# Engineering a nanobody against a Paracoccus stress responsive A/B barrel domain

The nanobody covers a largely helical surface of its target, a stress responsive A/B barrel domain from Paracoccus. Small alanine, serine and proline side chains lie here beside an arginine and a histidine, with a β-strand nearby.

Target sequence: MLRHIVMFNLKDGVARDDPRVDKAVRMIAALPDQIDSVVEAELGWDTSRKPHSLDYATLWKFHDAEGLARYSAHPAHLAVLEATRDIFDAKIADYLLTE

Starting nanobody: QVQLVESGGGLVQAGGSLRLSCTASGYDFSKLTMAWYRQAPGKERELVAAIFTDGATDYADSVKGRFTISRDNTKNTVSLQMDSLKPEDTAVYYCNAVLVEYWDTDVDQFWGQGTQVTVSS

Co-folded model of the target and the binder:
């Protein structure tokens, strides 16, 4: 099993209530239904609002690196990359699970 | 760099068929996710069909049941069989290749020059 974590910050000048943000988050939330290599997904806005907090967190699970590669190359995910590039900065972590 | 060359476009009457082909070079084809996109005048480019490295496929709703994507890794080709063509399928069709490495989340995309498909009523 492979864990894929993407943490987002809103770019400078982008408000939380920007319609582009709502659209992008809805597109991200739809990915598990569109991409069959996604085993699990968990998504959420930060509630702590501390100085070191990120804004939006996504947690994904795949069977293996091939499943992650298919997700990454999937047209629905490519559309998410397009929708997010002007509104979010992203940081990513990937690691193997013992399963 | 991955290079993509499309062929098979042309003029066809509604209800007819065309087969598009795209040949890839410059990388191990078996590692490329291949897709067809189309762009009609005044519209944004949209996905038509994708075929992944494991052979799984995905189709736009507007073409399901009419179009079939396939790949031949021995000839480095991806094909799109387009049946029951409609005037609204008229567009420039682009071959697309996507490269994702095992531990790399960067996605490289490569595009062909496009081939025109015109469906007359």
């Amino acid at each position: 099993m492979l864990r894929h974590i993407v943490m987002f910050n809103l770019k400078d000048g982008v408000a939380r209530d920007d319609p582009r943000v709502d659209k992008a988050v809805r597109m991200i939330a739809a990915l598990p239904d569109q991409i069959d290599s996604v085993v699990e997904a968990e998504l959420g806005w930060d509630t702590s609002r501390k100085p070191h907090s990120l804004d939006y967190a996504t947690l994904w699970k795949f069977h293996d690196a091939e499943g992650l590669a298919r997700y990454s190359a999937h047209p629905a995910h490519l559309a998410v990359l397009e929708a997010t590039r002007d509104i979010f900065d992203a940081k990513i972590a990937d690691y193997l699970l013992t399963e | 760099q991955v290079q993509l060359v499309e062929s098979g476009g042309g003029l066809v009457q509604a209800g007819g068929s065309l087969r598009l082909s795209c040949t890839a070079s410059g990388y191990d084809f078996s590692k490329l996710t291949m897709a067809w996109y189309r762009q009609a005048p005044g519209k944004e480019r949209e996905l038509v069909a994708a075929i992944f490295t494991d052979g799984a496929t995905d189709y736009a709703d507007s073409v399901k049941g009419r179009f079939t994507i396939s790949r031949d890794n021995t000839k480095n080709t991806v094909s799109l069989q387009m049946d029951s063509l409609k005037p609204e399928d008229t567009a420039v069709y682009y071959c697309n290749a996507v490269l994702v490495e095992y531990w790399d989340t960067d996605v490289d995309q490569f595009w062909g020059q496009g081939t025109q498909v015109t469906v007359s009523s």

Residues are numbered sequentially along each chain, without an antibody numbering scheme. At the start, the binder's CDR2 covers target R70, H74 and P75, while CDR1 meets A73. CDR3 lies along target A65, A69, S72 and A73 and reaches L2, I92 and D94.

All structures and effects described here come from computation, and none from laboratory measurement. Each step mutates the baseline, the best design so far, and is judged against it. Mutations are always in the binder.

## Step 1: T33I, F52Y and V107M

Binder T33 rests on target A73, F52 lies against R70, H74 and P75, and V107 touches S72. All three side chains are enlarged.

Predicted binding is reduced, and the baseline stays. The variant cannot be placed reliably on the target, so no contacts show which mutation is responsible.

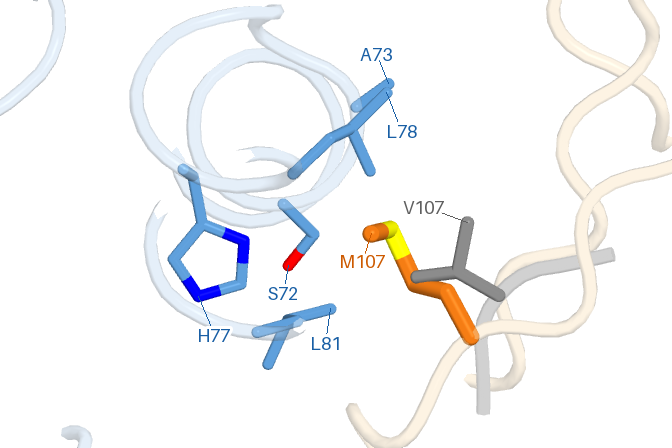
V107M near target S72, H77, L78 and L81, with the old side chain gray, the new one orange and target residues blue. Each close-up shows one of several predicted models, with close polar atoms joined by dashes; only those that persist from model to model count as bonds in the text.

## Step 2: F52W

Tryptophan replaces binder F52, the CDR2 ring that spans target R70, H74 and P75.

This single mutation reduces predicted binding and is discarded. No dependable bound arrangement emerges, but a reasonable inference is that the fused indole ring is too bulky for the site.

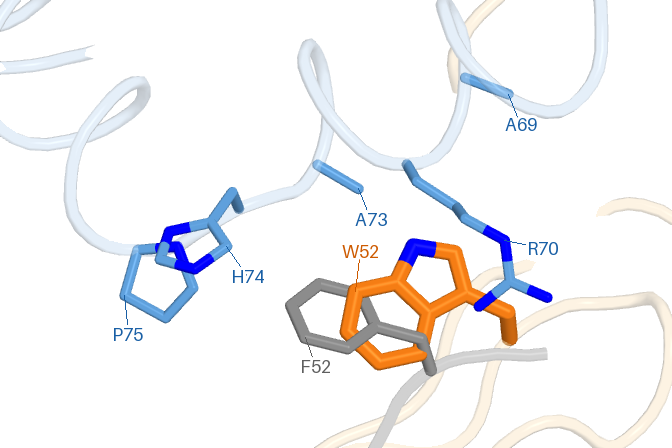
F52W beside target A69, R70, A73, H74 and P75.

## Step 3: T53N

Binder T53, in CDR2, has no consistent contact with the target. It becomes asparagine, another small polar residue.

Predicted binding is essentially unchanged, so the baseline keeps threonine. N53 also fails to engage the target, which probably explains why the exchange matters little.

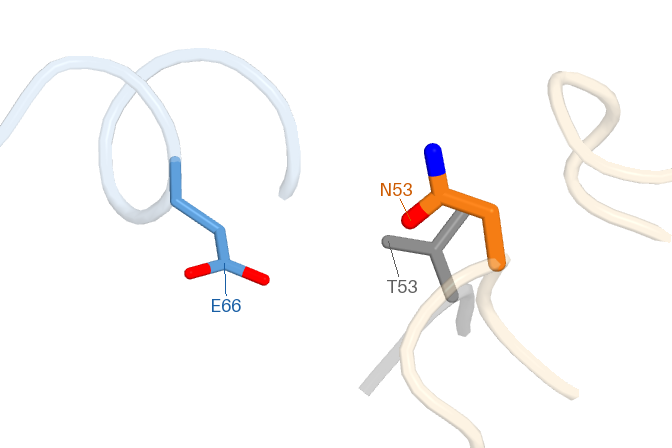
T53N with target E66.

## Step 4: A50D and D58G

Binder A50 touches target P75, and D58 forms a hydrogen bond with target H74. The mutations add a charge at the first position and remove the side chain at the second.

The pair is rejected because predicted binding is reduced. The model gives no trustworthy complex. A carboxylate beside a nonpolar proline ring could be costly, as could losing the hydrogen-bonding group, but the two effects cannot be separated.

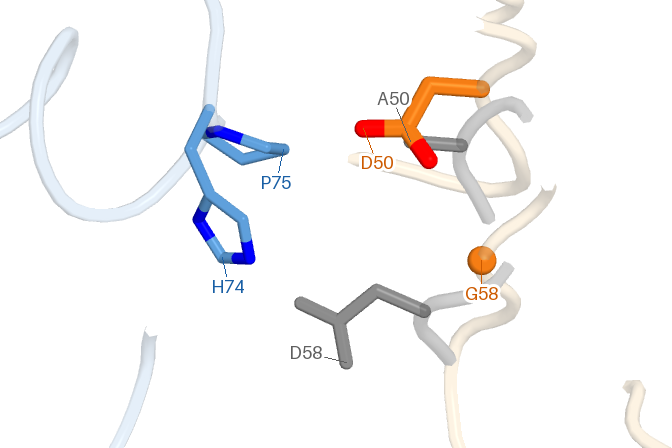
A50D and D58G next to target H74 and P75.

## Step 5: A50S, D54P and Y102F

In the baseline, binder A50 meets target P75, D54 forms a salt bridge with R70, and Y102 leans on A65. They become serine, proline and phenylalanine.

Predicted binding is reduced, and none is kept. The variant's position on the target is uncertain. Proline cannot form the salt bridge and may distort CDR2, making D54P a plausible but unproven cause.

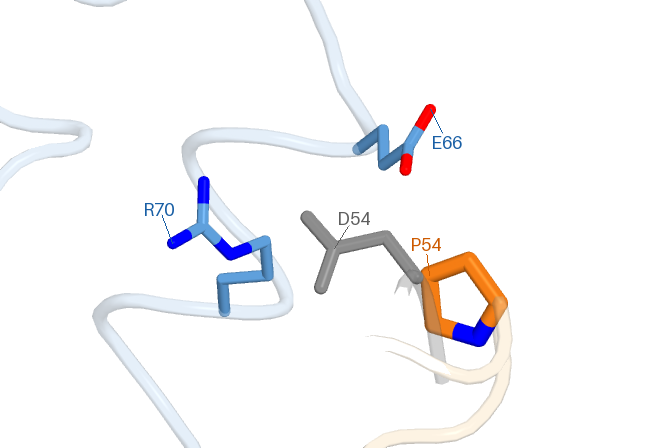
D54P near target E66 and R70.

## Step 6: Y102F and V107I

In CDR3, binder Y102, against target A65, loses its hydroxyl group. V107, against target S72, grows by one carbon.

These mutations leave predicted binding about the same, and the baseline stands. F102 and I107 keep the same partners, as expected of conservative exchanges. Y102F therefore seems a less likely cause of the loss in step 5.

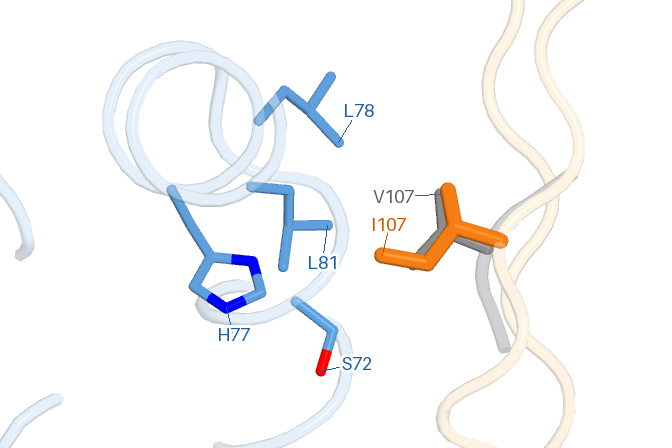
V107I with target S72, H77, L78 and L81.

## Step 7: W103P and D104G

Binder W103 reaches from CDR3 to target L2 and D94, whereas D104 has no lasting partner. Proline and glycine take their places.

Predicted binding is improved, and both mutations enter the baseline. P103 sits against target L68 and A69, and the backbone of G104 forms a hydrogen bond with S72. Proline restricts the backbone while glycine permits unusual angles, so together they may favor a turn that brings the loop against the helix.

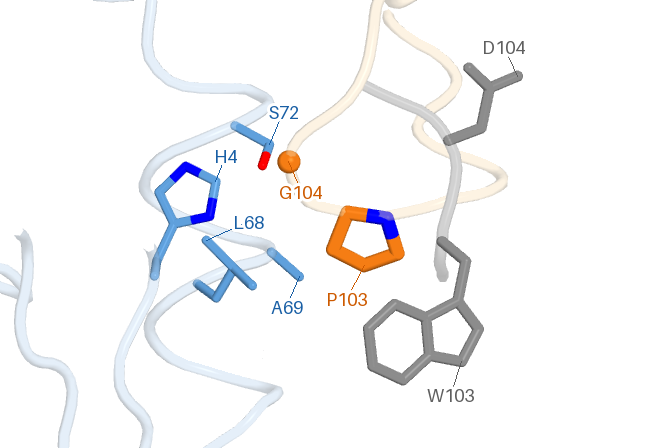
W103P and D104G near target H4, L68, A69 and S72, with the old binder laid onto the new pose.

## Step 8: A50L and V100I

Larger aliphatic residues replace binder A50, which touches target P75, and V100, which touches S72 and A73.

There is no appreciable change in predicted binding, and the pair is not adopted. L50 still meets target P75 and I100 adds A69, but binder P103 loses A69 and D58 loses its hydrogen bond to H74. The gains and losses may cancel.

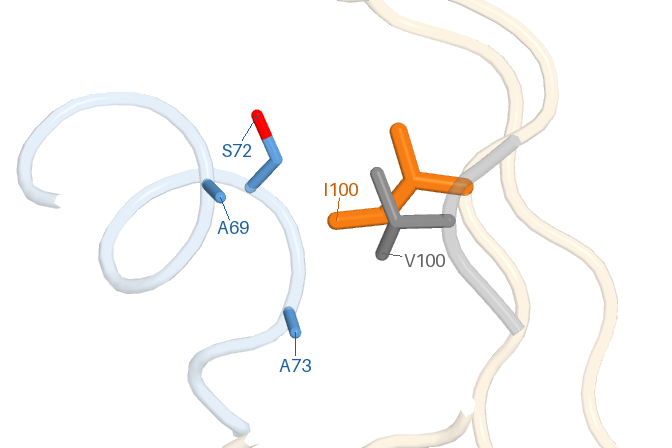
V100I beside target A69, S72 and A73.

## Step 9: F52I and T105R

Binder F52, against target R70, H74 and P75, becomes isoleucine. T105, a CDR3 residue that only grazes target L81 and I92, becomes arginine.

Predicted binding is greatly reduced, so the baseline is retained. With no credible complex to inspect, the explanation is tentative. Isoleucine lacks the flat face of an aromatic ring, and arginine brings a charge toward hydrophobic residues. Either or both could matter.

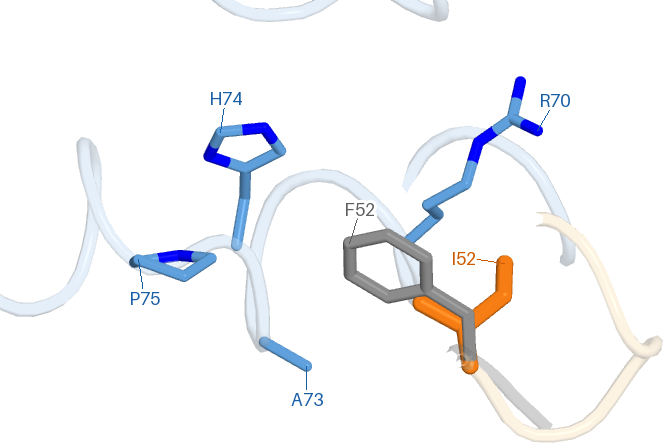
F52I near target R70, A73, H74 and P75, with the variant laid onto the earlier design's pose.

## Step 10: T33E and V107E

Glutamate replaces both binder T33, which rests on target A73, and V107, now in light contact with S72, L78 and L81.

The result is a large reduction in predicted binding, and both mutations are dropped. The variant finds no well-defined placement. These mostly nonpolar sites offer no countercharge, so stripping water from the carboxylates is probably costly.

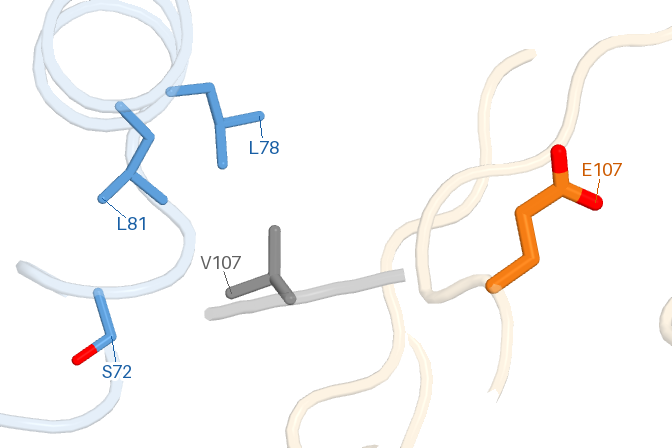
V107E near target S72, L78 and L81, with the variant superimposed on the earlier design's pose.

## Step 11: F52Y, V100I and T105I

Binder F52, on target R70, H74 and P75, gains a hydroxyl group. Isoleucine replaces V100, on S72 and A73, and T105, at the edge of L81 and I92.

Together the mutations improve predicted binding and form the new baseline. Y52 contacts target R70, A73 and H74, I100 adds A69, and I105 settles against V6 and I92. Binder G104 gains a backbone hydrogen bond to target H77, although P103 loses A69.

A hydrophobic residue at 105 plausibly suits the nonpolar strand residues, but its contribution is not isolated. F52Y also appeared in step 1, which shows that a rejected combination need not rule out each of its members.

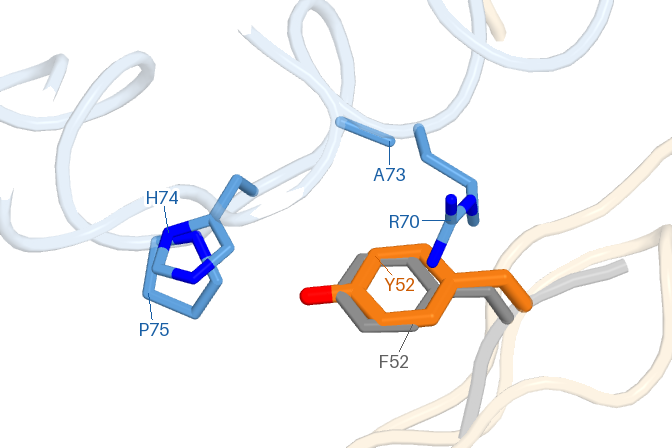
F52Y with target R70, A73, H74 and P75.

## Step 12: D58L

Binder D58, originally hydrogen-bonded to target H74, only brushes it in the current baseline. Leucine offers a similar branched shape without the charge.

Predicted binding improves, and L58 is carried forward. It lies against target H74 and P75, while binder D54 gains contact with E66. The likely benefit is that nonpolar surface replaces a poorly paired charge beside the two rings.

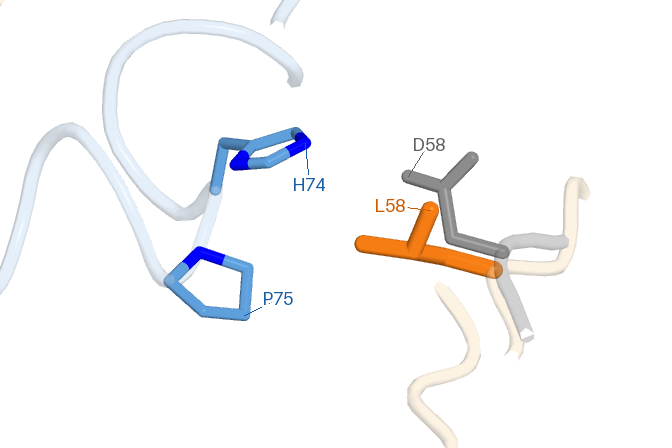
D58L beside target H74 and P75.

## Step 13: P103E and G104A

Binder P103 rests on target L68, and the G104 backbone forms hydrogen bonds with S72 and H77. They become glutamate and alanine.

Predicted binding is sharply reduced, so proline and glycine remain. The new contacts cannot be modelled reliably. The result fits the idea that this pair shapes a turn, which may be disrupted by losing the proline ring, adding a methyl group at 104, or both.

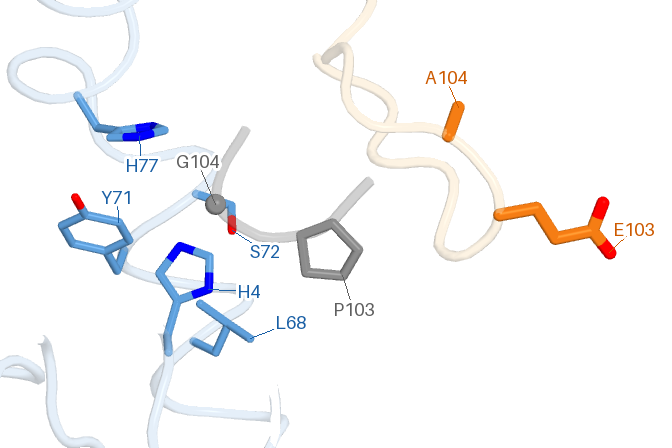
P103E and G104A near target L68, Y71, S72 and H77, with the variant laid onto the earlier design's pose.

## Step 14: A50L and Y102Q

At this stage, neither binder A50 nor Y102 holds a persistent contact with the target. Leucine and glutamine replace them.

With predicted binding improved, both join the baseline. L50 reaches target P75, Q102 meets I92, and binder Y52 gains a hydrogen bond to the backbone of R70. Binder L58, however, loses contact with H74 and P75.

Leucine may fill space beside the target proline. Because A50L was part of a neutral pair in step 8, the gain could depend on its altered surroundings, on Y102Q, or on both.

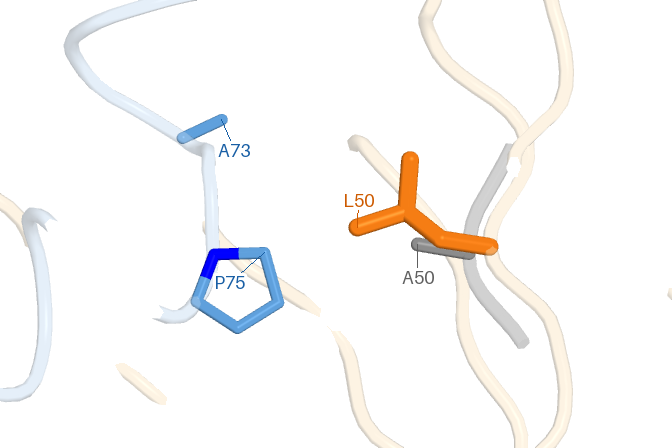
A50L next to target A73 and P75.

## Step 15: P103H

Histidine replaces binder P103, which touches target L68. The neighboring G104 is left in place.

The mutation reduces predicted binding and is set aside. H103 contacts target I92 and forms a hydrogen bond with D94, and binder I100 picks up A73. However, G104 loses its backbone hydrogen bonds to S72 and H77. Proline probably helps position its neighbor, a role that appears to outweigh the new contacts.

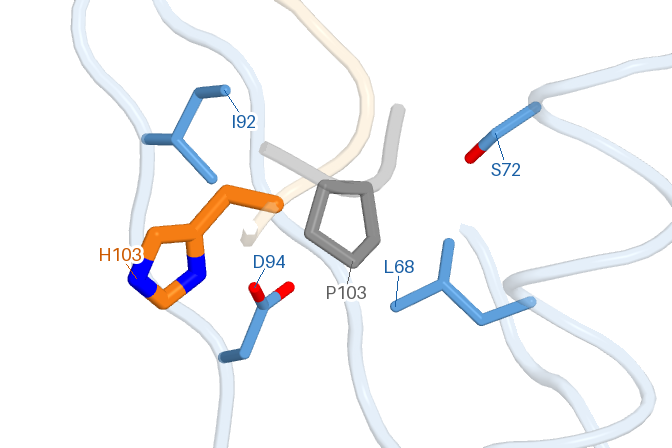
P103H with target L68, S72, I92 and D94.

## Step 16: E101L

Binder E101 lies in CDR3 without a regular partner on the target. Leucine removes its negative charge.

Predicted binding is improved, and the variant becomes the baseline. L101 has no regular partner either, so the contacts do not explain the gain.

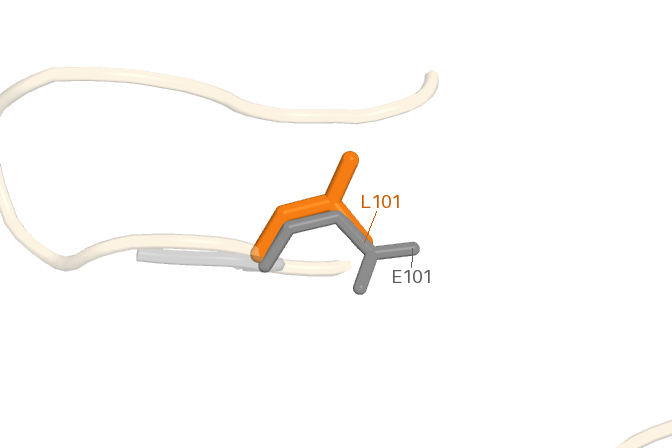
E101L, with no target residue close enough to be drawn.

## The design with A50L, F52Y, D58L, V100I, E101L, Y102Q, W103P, D104G and T105I

The best design combines the mutations from steps 7, 11, 12, 14 and 16. Its predicted binding is greatly improved over the start, and its interface is modelled with confidence.

Final nanobody: QVQLVESGGGLVQAGGSLRLSCTASGYDFSKLTMAWYRQAPGKERELVALIYTDGATLYADSVKGRFTISRDNTKNTVSLQMDSLKPEDTAVYYCNAVLILQPGIDVDQFWGQGTQVTVSS

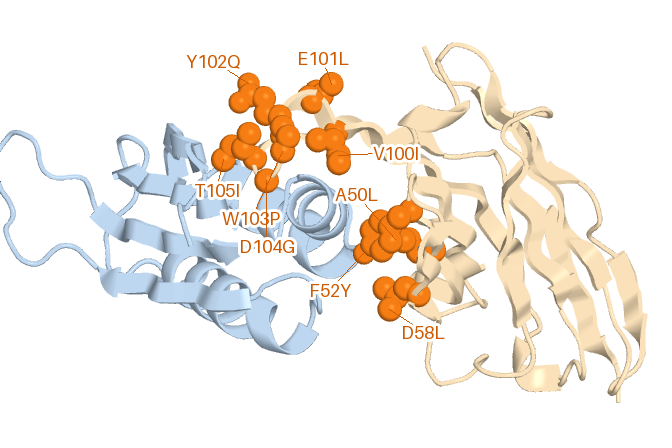
The final complex, with the target pale blue, the binder pale orange and side chains that differ from the start as orange spheres.

## What this target wants from a binder

The predictions favor a CDR3 that lays its backbone against the target's helical surface. Binder P103 rests on target L68, and G104 forms hydrogen bonds with S72 and H77. Aliphatic side chains surround this pair: binder I100 meets target A69 and S72, I105 meets I92, V98 meets A73 and L78, and V107 meets L78 and L81. Leucine is also preferred to glutamate at binder position 101, for reasons that remain unclear.

In CDR2, the favored arrangement has a single aromatic ring at 52, where tyrosine covers target R70 and A73 and forms a hydrogen bond with the R70 backbone. Binder D54 keeps its salt bridge to R70, despite the nearby negative charge of target E66. Binder L50 and framework L47 cover target P75, while L58 touches H74 in the final model.

The predictions argue directly against tryptophan at binder position 52 and histidine at 103. Less certainly, since these mutations were tested in combinations, they disfavor losing the ring at 52, replacing D54 or G104, and placing charges at 33, 50, 103, 105 or 107, which face largely nonpolar parts of the target.